# A nanobody at the surface of a DUF596 protein

The starting design is a 124-residue nanobody whose three binding loops, CDR1 to CDR3, rest against a DUF596 domain-containing protein from Gammaproteobacteria. All structures and outcomes here come from computation, with no experiment behind them.

Target: MHPAEFSFADRREIFFWALTRLLKEGRIKLAKHGKFLEGSVDEQVERFRQAFPKTEEEMEDGIWFFDESCPGGAVWVLEDGSLEWT

Starting nanobody: QVQLQQSGGGLVQAGGSLRLSCAASGRTFSIIAVGWFRQAPGKEREFVGGILLLSGKTTYADSVRGRFTISRDDAKATVYLQMNSLKPEDTAVYYCATGLLVFISTRPENYDIWGQGTQVTVSS

Predicted structure:
Amino acid sequence: MHPAEFSFADRREIFFWALTRLLKEGRIKLAKHGKFLEGSVDEQVERFRQAFPKTEEEMEDGIWFFDESCPGGAVWVLEDGSLEWT
Amino acid sequence: QVQLQQSGGGLVQAGGSLRLSCAASGRTFSIIAVGWFRQAPGKEREFVGGILLLSGKTTYADSVRGRFTISRDDAKATVYLQMNSLKPEDTAVYYCATGLLVFISTRPENYDIWGQGTQVTVSS
Repeated sequence: MHPAEFSFADRREIFFWALTRLLKEGRIKLAKHGKFLEGSVDEQVERFRQAFPKTEEEMEDGIWFFDESCPGGAVWVLEDGSLEWT
Repeated sequence: QVQLQQSGGGLVQAGGSLRLSCAASGRTFSIIAVGWFRQAPGKEREFVGGILLLSGKTTYADSVRGRFTISRDDAKATVYLQMNSLKPEDTAVYYCATGLLVFISTRPENYDIWGQGTQVTVSS
């Protein structure tokens, strides 16, 4: 789904844009070790940006999302107010 | 805008295989994740599996883990669902879906763009 003209860096920026929007709209929260992340949305996204791998290989087919360097995982806030922990 | 066009369904005997395709068009660069869902008659849509396109990470429902595999072809803007060792209980209409996502969700309400659906029928 990624035309050859869009680099991994470009795709990272789309991810950060989507993450920011979902957080600001209250559709997700970020959590690590069972605790919601502190700080503003922009501060949380910046932590993600700083830690996010620079290459697709470093994502290790998605294993990076479980690595200790990942700031957190998404918790979906559903329409009824319940949470989907991922 | 993004549109999803599905293909590849049909009738197959138990133990057989099918590959479903989900071809995206429009602003395909904006697609972060694709989920697969299925709906049997009289039942709600259920999550089958999904792929996070940034990393290639896949996840699967327990009922299909080890039998179904999700892959992609970025040049064709297409995601595939390879379905092996099919069982009669896999009979359903299969849907691919996307939306404003950063991670895979098992909940249909988190997806806003849906393919048209393709029937998969597994005979015993």

Residues are numbered sequentially along each chain, without an antibody numbering scheme. CDR3 lies across the target's helical Phe15, Ala18 and Leu22 and continues to the strand residues Trp76 and Glu84. CDR2 sits near the target's Arg11, Met59 and Phe65, while CDR1 and nearby framework meet its N-terminus. Each mutant is built from, and compared with, the best design so far, called the template.

## CDR2 and the tip of CDR3

Q: What happens with p.Leu54Ile, p.Ser55Asp, p.Val102Phe and p.Arg107Ser together? Leu54 touches the target's Phe8, Arg11, Phe15 and Phe52, Ser55 its Met59, Val102 its Phe15, Ala18, Leu19 and Leu22, and Arg107 its Leu78.

A: The mutant ranks lower and has no reliable placement on the target. No single mutation can be blamed.

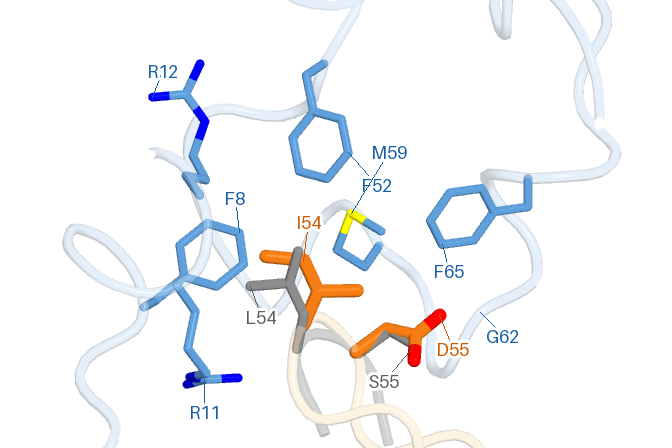
p.Leu54Ile and p.Ser55Asp near the target's Phe8, Arg11 and Met59, with old side chains gray, new ones orange and target residues blue. Only one of the repeated predictions is pictured each time, with dashes for its possible hydrogen bonds; a bond that most other predictions lack is treated as absent in the text.

Q: What about p.Val102Trp alone, replacing the valine nestled among the target's Phe15, Ala18, Leu19 and Leu22?

A: It ranks far lower, with no dependable pose. The indole ring is probably too large for this hydrophobic pocket.

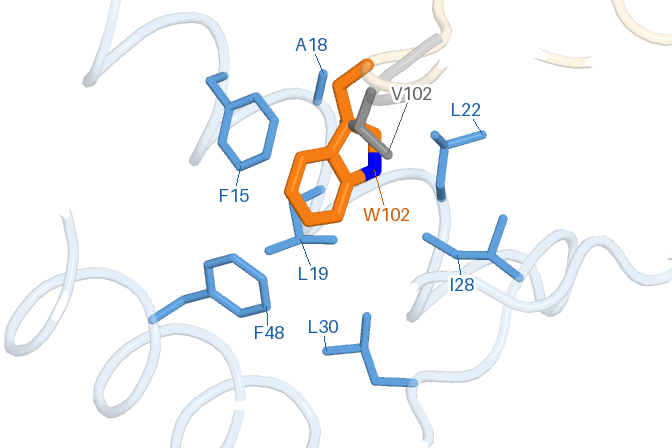
p.Val102Trp laid onto the template's pose, among the target's Phe15, Leu19 and Leu22.

Q: In CDR3, Phe103 packs against the target's Phe15, Phe65 and Ala74. How does p.Phe103Tyr fare?

A: Lower than the template, and its position is uncertain. The added hydroxyl may be costly to bury among nonpolar neighbors.

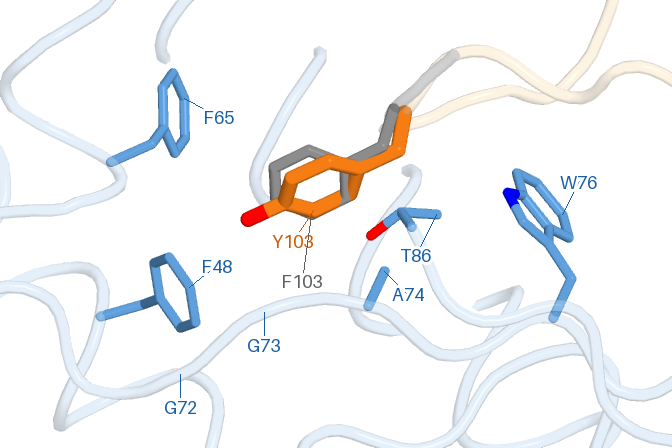
p.Phe103Tyr near the target's Phe48, Phe65 and Ala74.

Q: What follows from p.Thr28Tyr, p.Leu53Tyr, p.Leu100Ile and p.Leu101Phe? Thr28 grazes the target's Met1 and Pro3, Leu53 meets its Met1 and His2, Leu100 its Trp17, Ala18, Arg21 and Leu22, and Leu101 its Trp76.

A: The combination ranks far lower and yields no trustworthy pose. The added rings may crowd the interface, though their effects cannot be separated.

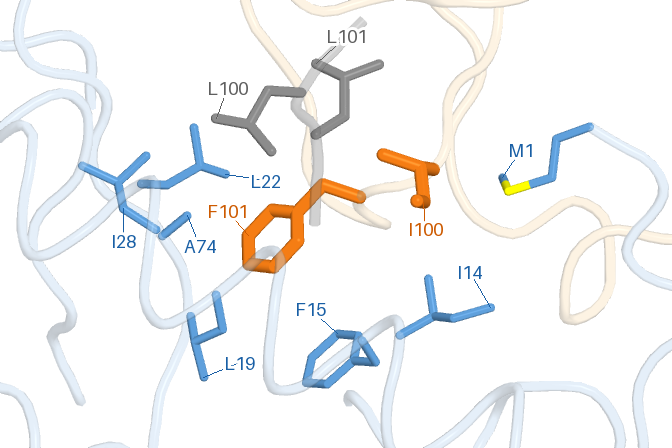
p.Leu101Phe and p.Leu100Ile with the target's Ile14, Phe15 and Leu22.

## CDR2 against the helices

Q: What does p.Ser55Gly do, removing the side chain that rests on the target's Met59?

A: It ranks higher and becomes the template. Gly55 only brushes the target's Glu56, Met59, Asp61 and Gly62, and framework Asp74 loses a hydrogen bond to the target's His2. New contacts do not explain the gain, but glycine may let the loop turn more easily.

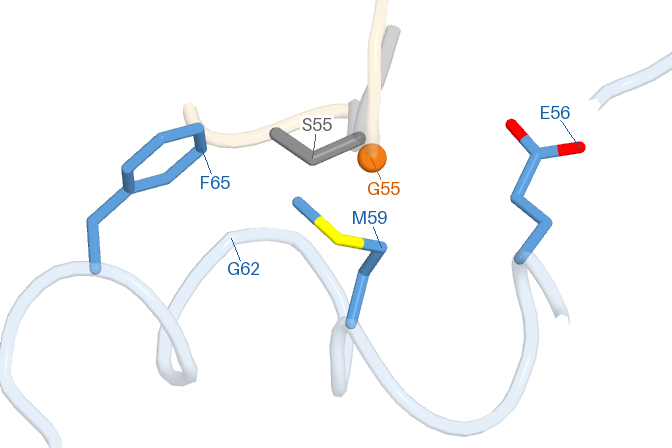
p.Ser55Gly beside the target's Glu56, Met59 and Gly62.

Q: And p.Leu54Tyr, where leucine sits among the target's Phe8, Arg11, Phe15 and Phe52?

A: The two rank about level, so leucine stays. Tyr54 keeps those neighbors and hydrogen-bonds to the target's Arg11 backbone, while the binder's Asp74 loses contact with the target's His2. The site apparently has room for a ring without rewarding it.

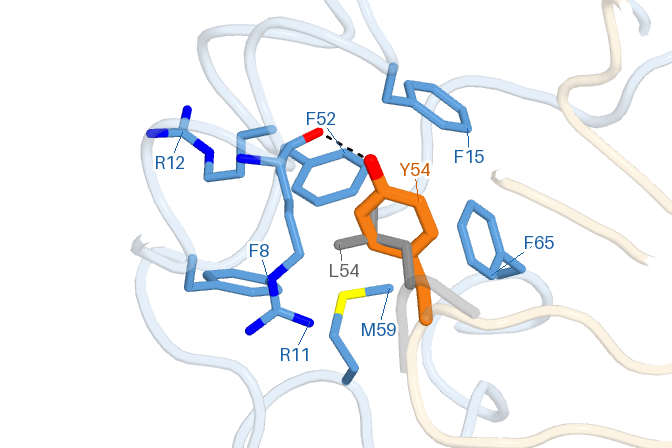
p.Leu54Tyr among the target's Phe8, Arg11, Phe15 and Phe52.

## CDR1 and CDR3

Q: How do p.Ile32Arg, p.Leu100Phe, p.Ser105Val and p.Thr106Arg fare together? Ile32 touches the target's Ile14 and Phe15, and Leu100 its helix from Trp17 to Leu22. Ser105 meets its Trp76, and both Ser105 and Thr106 hydrogen-bond to its Glu84.

A: This mutant ranks far lower and cannot be placed with confidence. Putting charge on a nonpolar patch and removing the hydroxyls beside the target's Glu84 are both plausible causes.

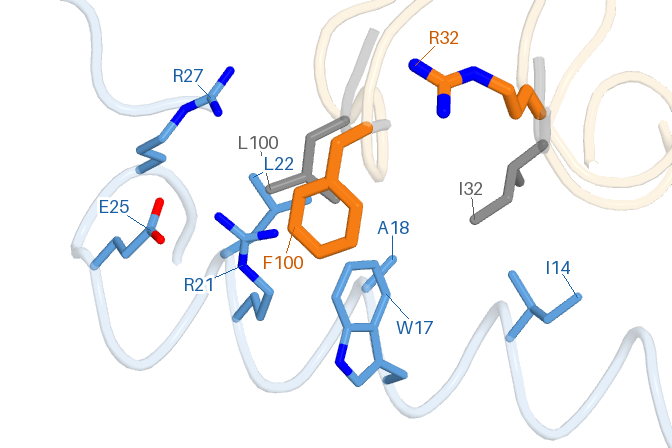
p.Leu100Phe and p.Ile32Arg laid onto the template's pose, near the target's Ile14, Trp17 and Arg21.

Q: What comes of p.Phe29Ser, p.Leu101Glu, p.Ile104Tyr and p.Asn110Phe? Phe29 rests on the target's Phe6, Leu101 and Asn110 on its Trp76, and Ile104 skims its Trp76 and Thr86.

A: The result ranks lower, and the binder shifts. Ser29 meets the target's Asp10, Glu101 forms a salt bridge with its Arg21, and Phe110 stays on its Trp76. Tyr104 touches the target's Thr86 and makes a backbone hydrogen bond to its Trp76. These gains perhaps fail to repay the nonpolar packing lost at positions 29 and 101.

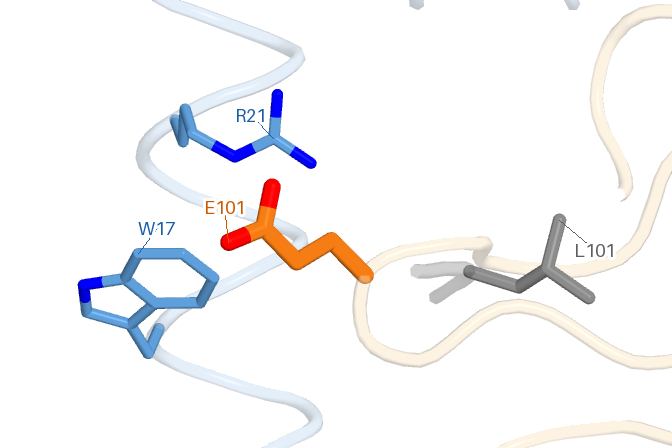
p.Leu101Glu near the target's Trp17 and Arg21, with the old binder laid onto the new pose.

Q: What does p.Val102Phe do by itself, in the pocket lined by the target's Phe15, Ala18, Leu19 and Leu22?

A: It ranks far lower, without a credible pose. As with tryptophan, an aromatic ring seems to overfill the space.

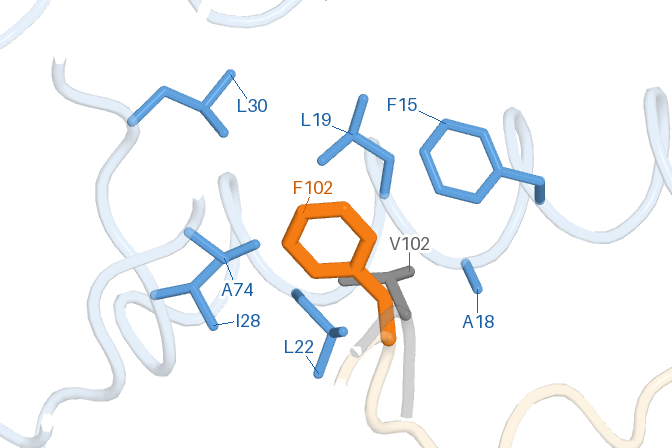
p.Val102Phe with the target's Phe15, Ala18, Leu19 and Leu22.

## CDR3 along the strands

Q: The binder's Asn110 lies against the target's Trp76. What is the effect of p.Asn110Val?

A: The mutant ranks higher and is carried forward. Val110 touches the same tryptophan, and a compact nonpolar side chain probably suits that ring better than an amide does.

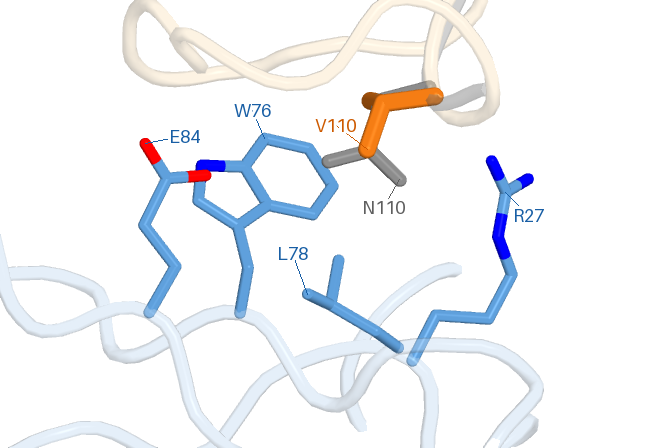
p.Asn110Val near the target's Trp76 and Leu78.

Q: What about p.Thr106Asp, where threonine hydrogen-bonds to the target's Glu84 through both backbone and side chain?

A: It ranks lower. Those bonds disappear, and Asp106 brings negative charge next to the glutamate, so repulsion is a likely cause. Several contacts with the target's Met1 are also lost.

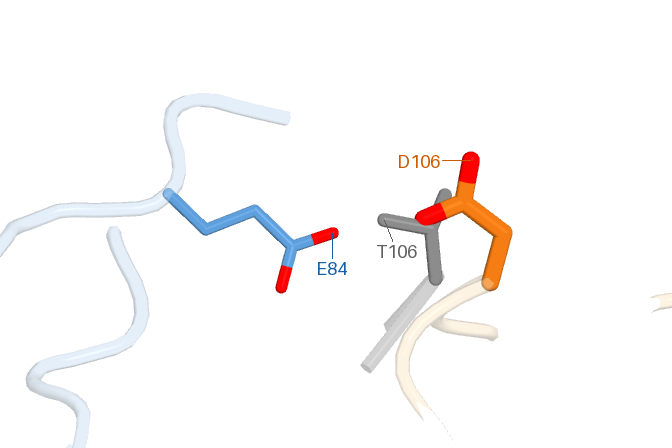
p.Thr106Asp beside the target's Glu84.

Q: Next door, Arg107 leans on the target's Leu78. How does p.Arg107His compare?

A: It ranks higher, making it the new template. His107 keeps that contact and also packs against and hydrogen-bonds to the target's Glu84. The binder's Glu109 now reaches the target's Leu78 and bonds to its Glu79 backbone, despite the neighboring negative charges. The shorter histidine may fit this edge more neatly.

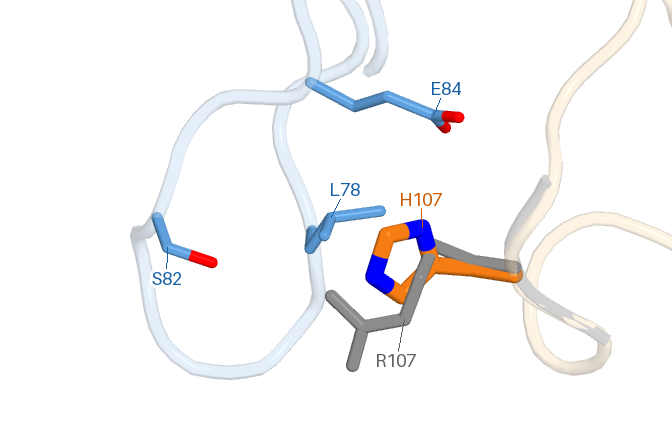
p.Arg107His with the target's Leu78 and Glu84.

## The hydrophobic center and its rim

Q: What happens with p.Phe29Ile, p.Leu54Val, p.Leu101Val and p.Val102Pro? Phe29 touches the target's Phe6 and Ile14, Leu54 its Phe8, Arg11, Phe15 and Phe52, Leu101 its Trp76, and Val102 the pocket around its Leu19.

A: The set ranks higher, and all four mutations are kept. Ile29 meets the target's Phe6 and Asp10, and Val101 stays on its Trp76. Val54 and Pro102 retain their neighbors while adding the target's Arg12 and Trp76, respectively. Framework Asp74 gains a salt bridge to the target's Arg11, and several contacts with its Met1 vanish. Compact side chains may allow closer seating, but the credit belongs to the group.

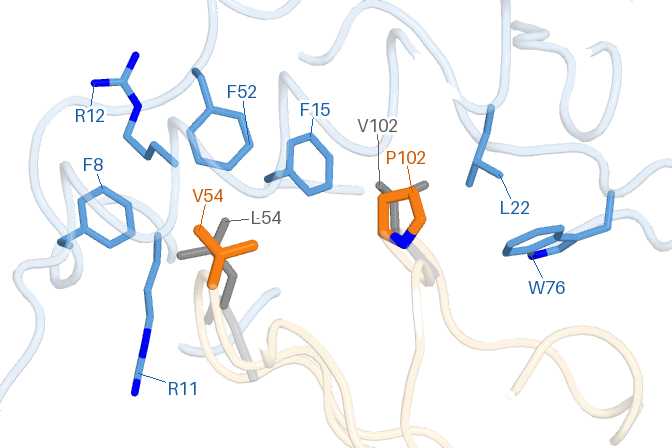
p.Leu54Val and p.Val102Pro among the target's Arg12, Phe15, Leu22 and Trp76.

Q: How about p.Leu53Phe, p.Phe103Tyr, p.Thr106Leu and p.Val110Ile? Leu53 grazes the target's Arg11 and Glu56, Thr106 bonds to its Glu84, and Val110 touches its Trp76. Phe103 packs against the target's Phe15, Phe48, Phe65 and Ala74, with a backbone hydrogen bond to its Trp76.

A: The mutant ranks far lower and shifts position. Phe53 finds no lasting partner, Tyr103 keeps only the target's Ala74, and Ile110 remains on its Trp76. Leu106 and His107 make no hydrogen bonds to the target's Glu84. Disturbing both the aromatic packing and the polar edge probably accounts for the drop.

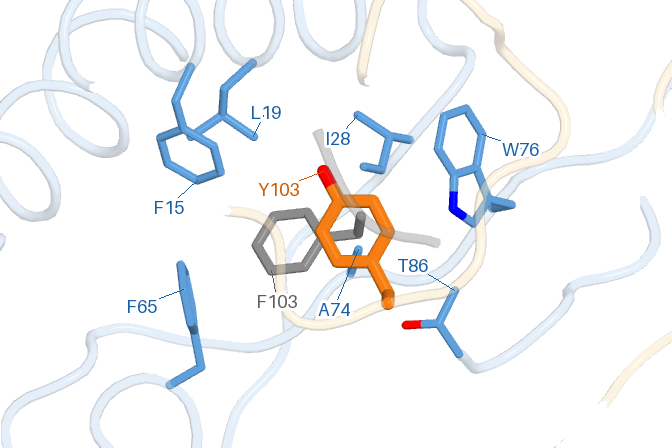
p.Phe103Tyr with the target's Phe15, Phe65, Ala74 and Trp76.

Q: What does p.Phe103Tyr do alone on this template, where the ring sits among the target's Phe15, Phe48, Phe65 and Ala74?

A: It ranks far lower, and the binder docks differently. Tyr103 lies against the target's Glu56, Met59, Asp61, Gly62 and Phe65, hydrogen-bonding to the Gly62 backbone. This again suggests that the original pocket cannot accommodate a hydroxyl.

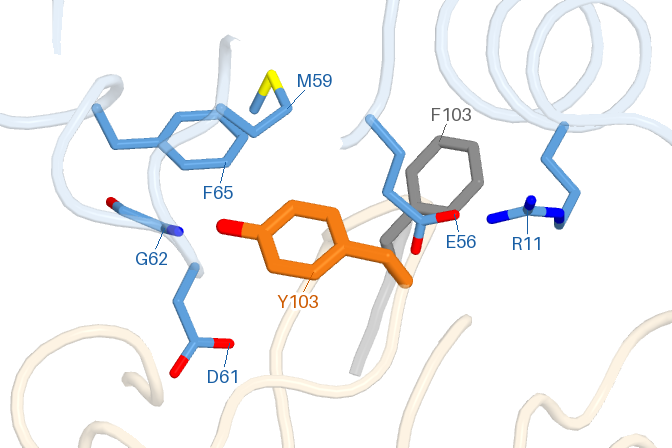
p.Phe103Tyr near the target's Glu56, Gly62 and Phe65, with the old binder laid onto the new pose.

Q: Ser105 touches the target's Trp76 and hydrogen-bonds to its Glu84. What follows from p.Ser105Val?

A: A far lower ranking. Val105 holds no stable contact, and the binder's Phe103 and His107 lose their hydrogen bonds to the target's Trp76 and Glu84. The small hydroxyl side chain seems to secure this whole stretch of CDR3.

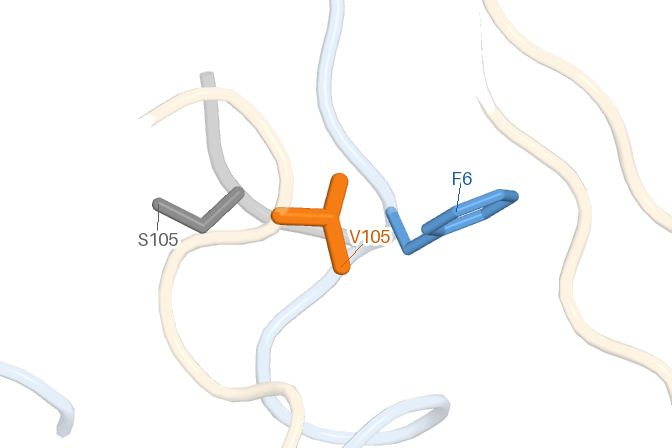
p.Ser105Val with the target's Phe6, the old binder laid onto the new pose.

Q: What about p.Leu53Pro, at a CDR2 position that only skims the target's Arg11 and Glu56?

A: It ranks far lower, with no convincing pose. Such faint contacts cannot explain this, but proline may distort the loop's backbone.

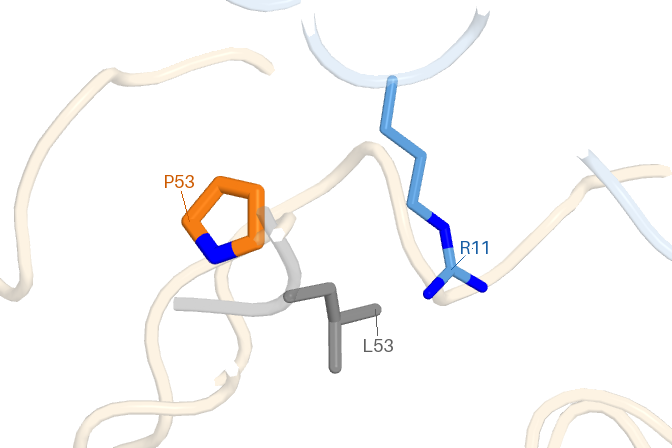
p.Leu53Pro laid onto the template's pose, near the target's Arg11.

Q: How do p.Gly55Ala, p.Leu100Trp, p.Ser105Pro and p.Glu109Ile fare? Gly55 now shares a backbone hydrogen bond with the target's Gly62, and Leu100 covers its Trp17, Ala18, Arg21 and Leu22. Ser105 meets the target's Trp76 and Glu84, and Glu109 its Leu78 and Glu79.

A: Together they rank far lower, and no pose is reliable. Losing the serine hydroxyl could contribute, though no mutation is isolated here.

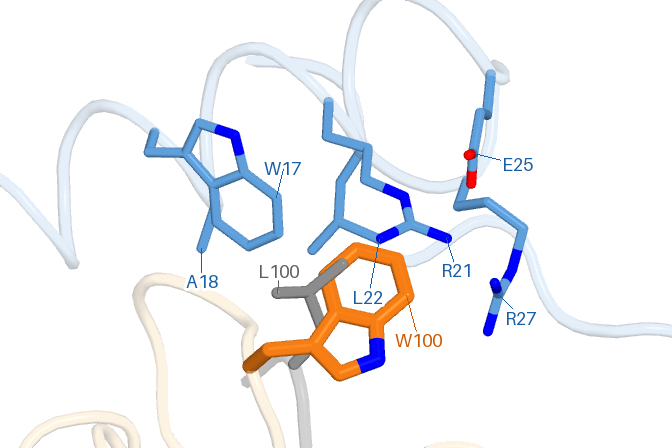
p.Leu100Trp laid onto the template's pose, near the target's Trp17, Arg21 and Leu22.

Q: What does p.Gly55Ser do, restoring the original residue where glycine's backbone bonds to the target's Gly62?

A: The reversion ranks far lower, and the binder moves. Ser55 merely grazes the target's Phe6, while Val54 loses the target's Phe8 and Lys57 its Phe65. Close backbone contact here probably leaves no room for a side chain.

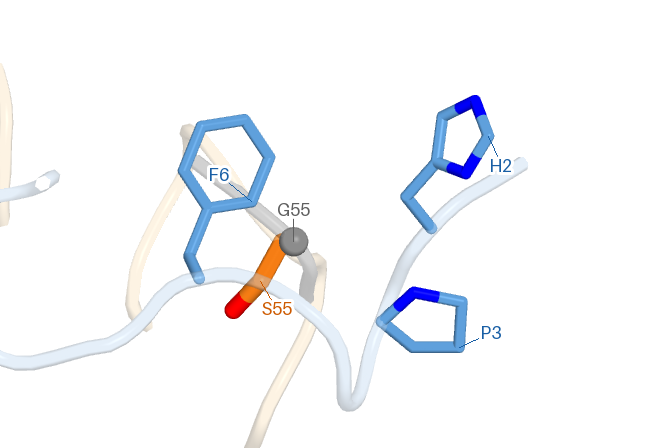
p.Gly55Ser near the target's His2, Pro3 and Phe6, with the old binder laid onto the new pose.

## The whole interface

The best design carries p.Phe29Ile, p.Leu54Val, p.Ser55Gly, p.Leu101Val, p.Val102Pro, p.Arg107His and p.Asn110Val. It ranks far higher than the start, and its interface is predicted with confidence.

Final nanobody: QVQLQQSGGGLVQAGGSLRLSCAASGRTISIIAVGWFRQAPGKEREFVGGILLVGGKTTYADSVRGRFTISRDDAKATVYLQMNSLKPEDTAVYYCATGLVPFISTHPEVYDIWGQGTQVTVSS

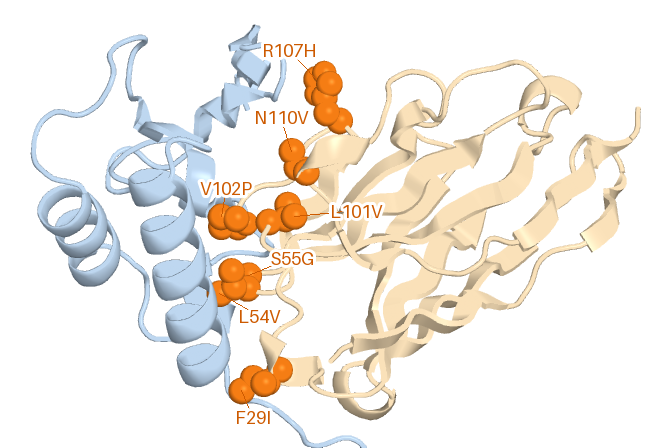
The final complex, with the target pale blue, the binder pale orange and the changed side chains as orange spheres.

The predictions favor a close nonpolar fit around the target's Phe15, with a compact proline or valine at binder position 102 and phenylalanine at 103. They favor valine at 110 against the target's Trp76 and glycine at 55 beside its Gly62, while position 54 tolerates nonpolar or aromatic residues of varied size. At the edge, the target's Glu84 is best met by hydrogen-bond donors, here Ser105, Thr106 and His107. The predictions argue against aromatic rings at binder position 102, tyrosine at 103, valine at 105, an acid at 106, proline at 53 and a side chain at 55.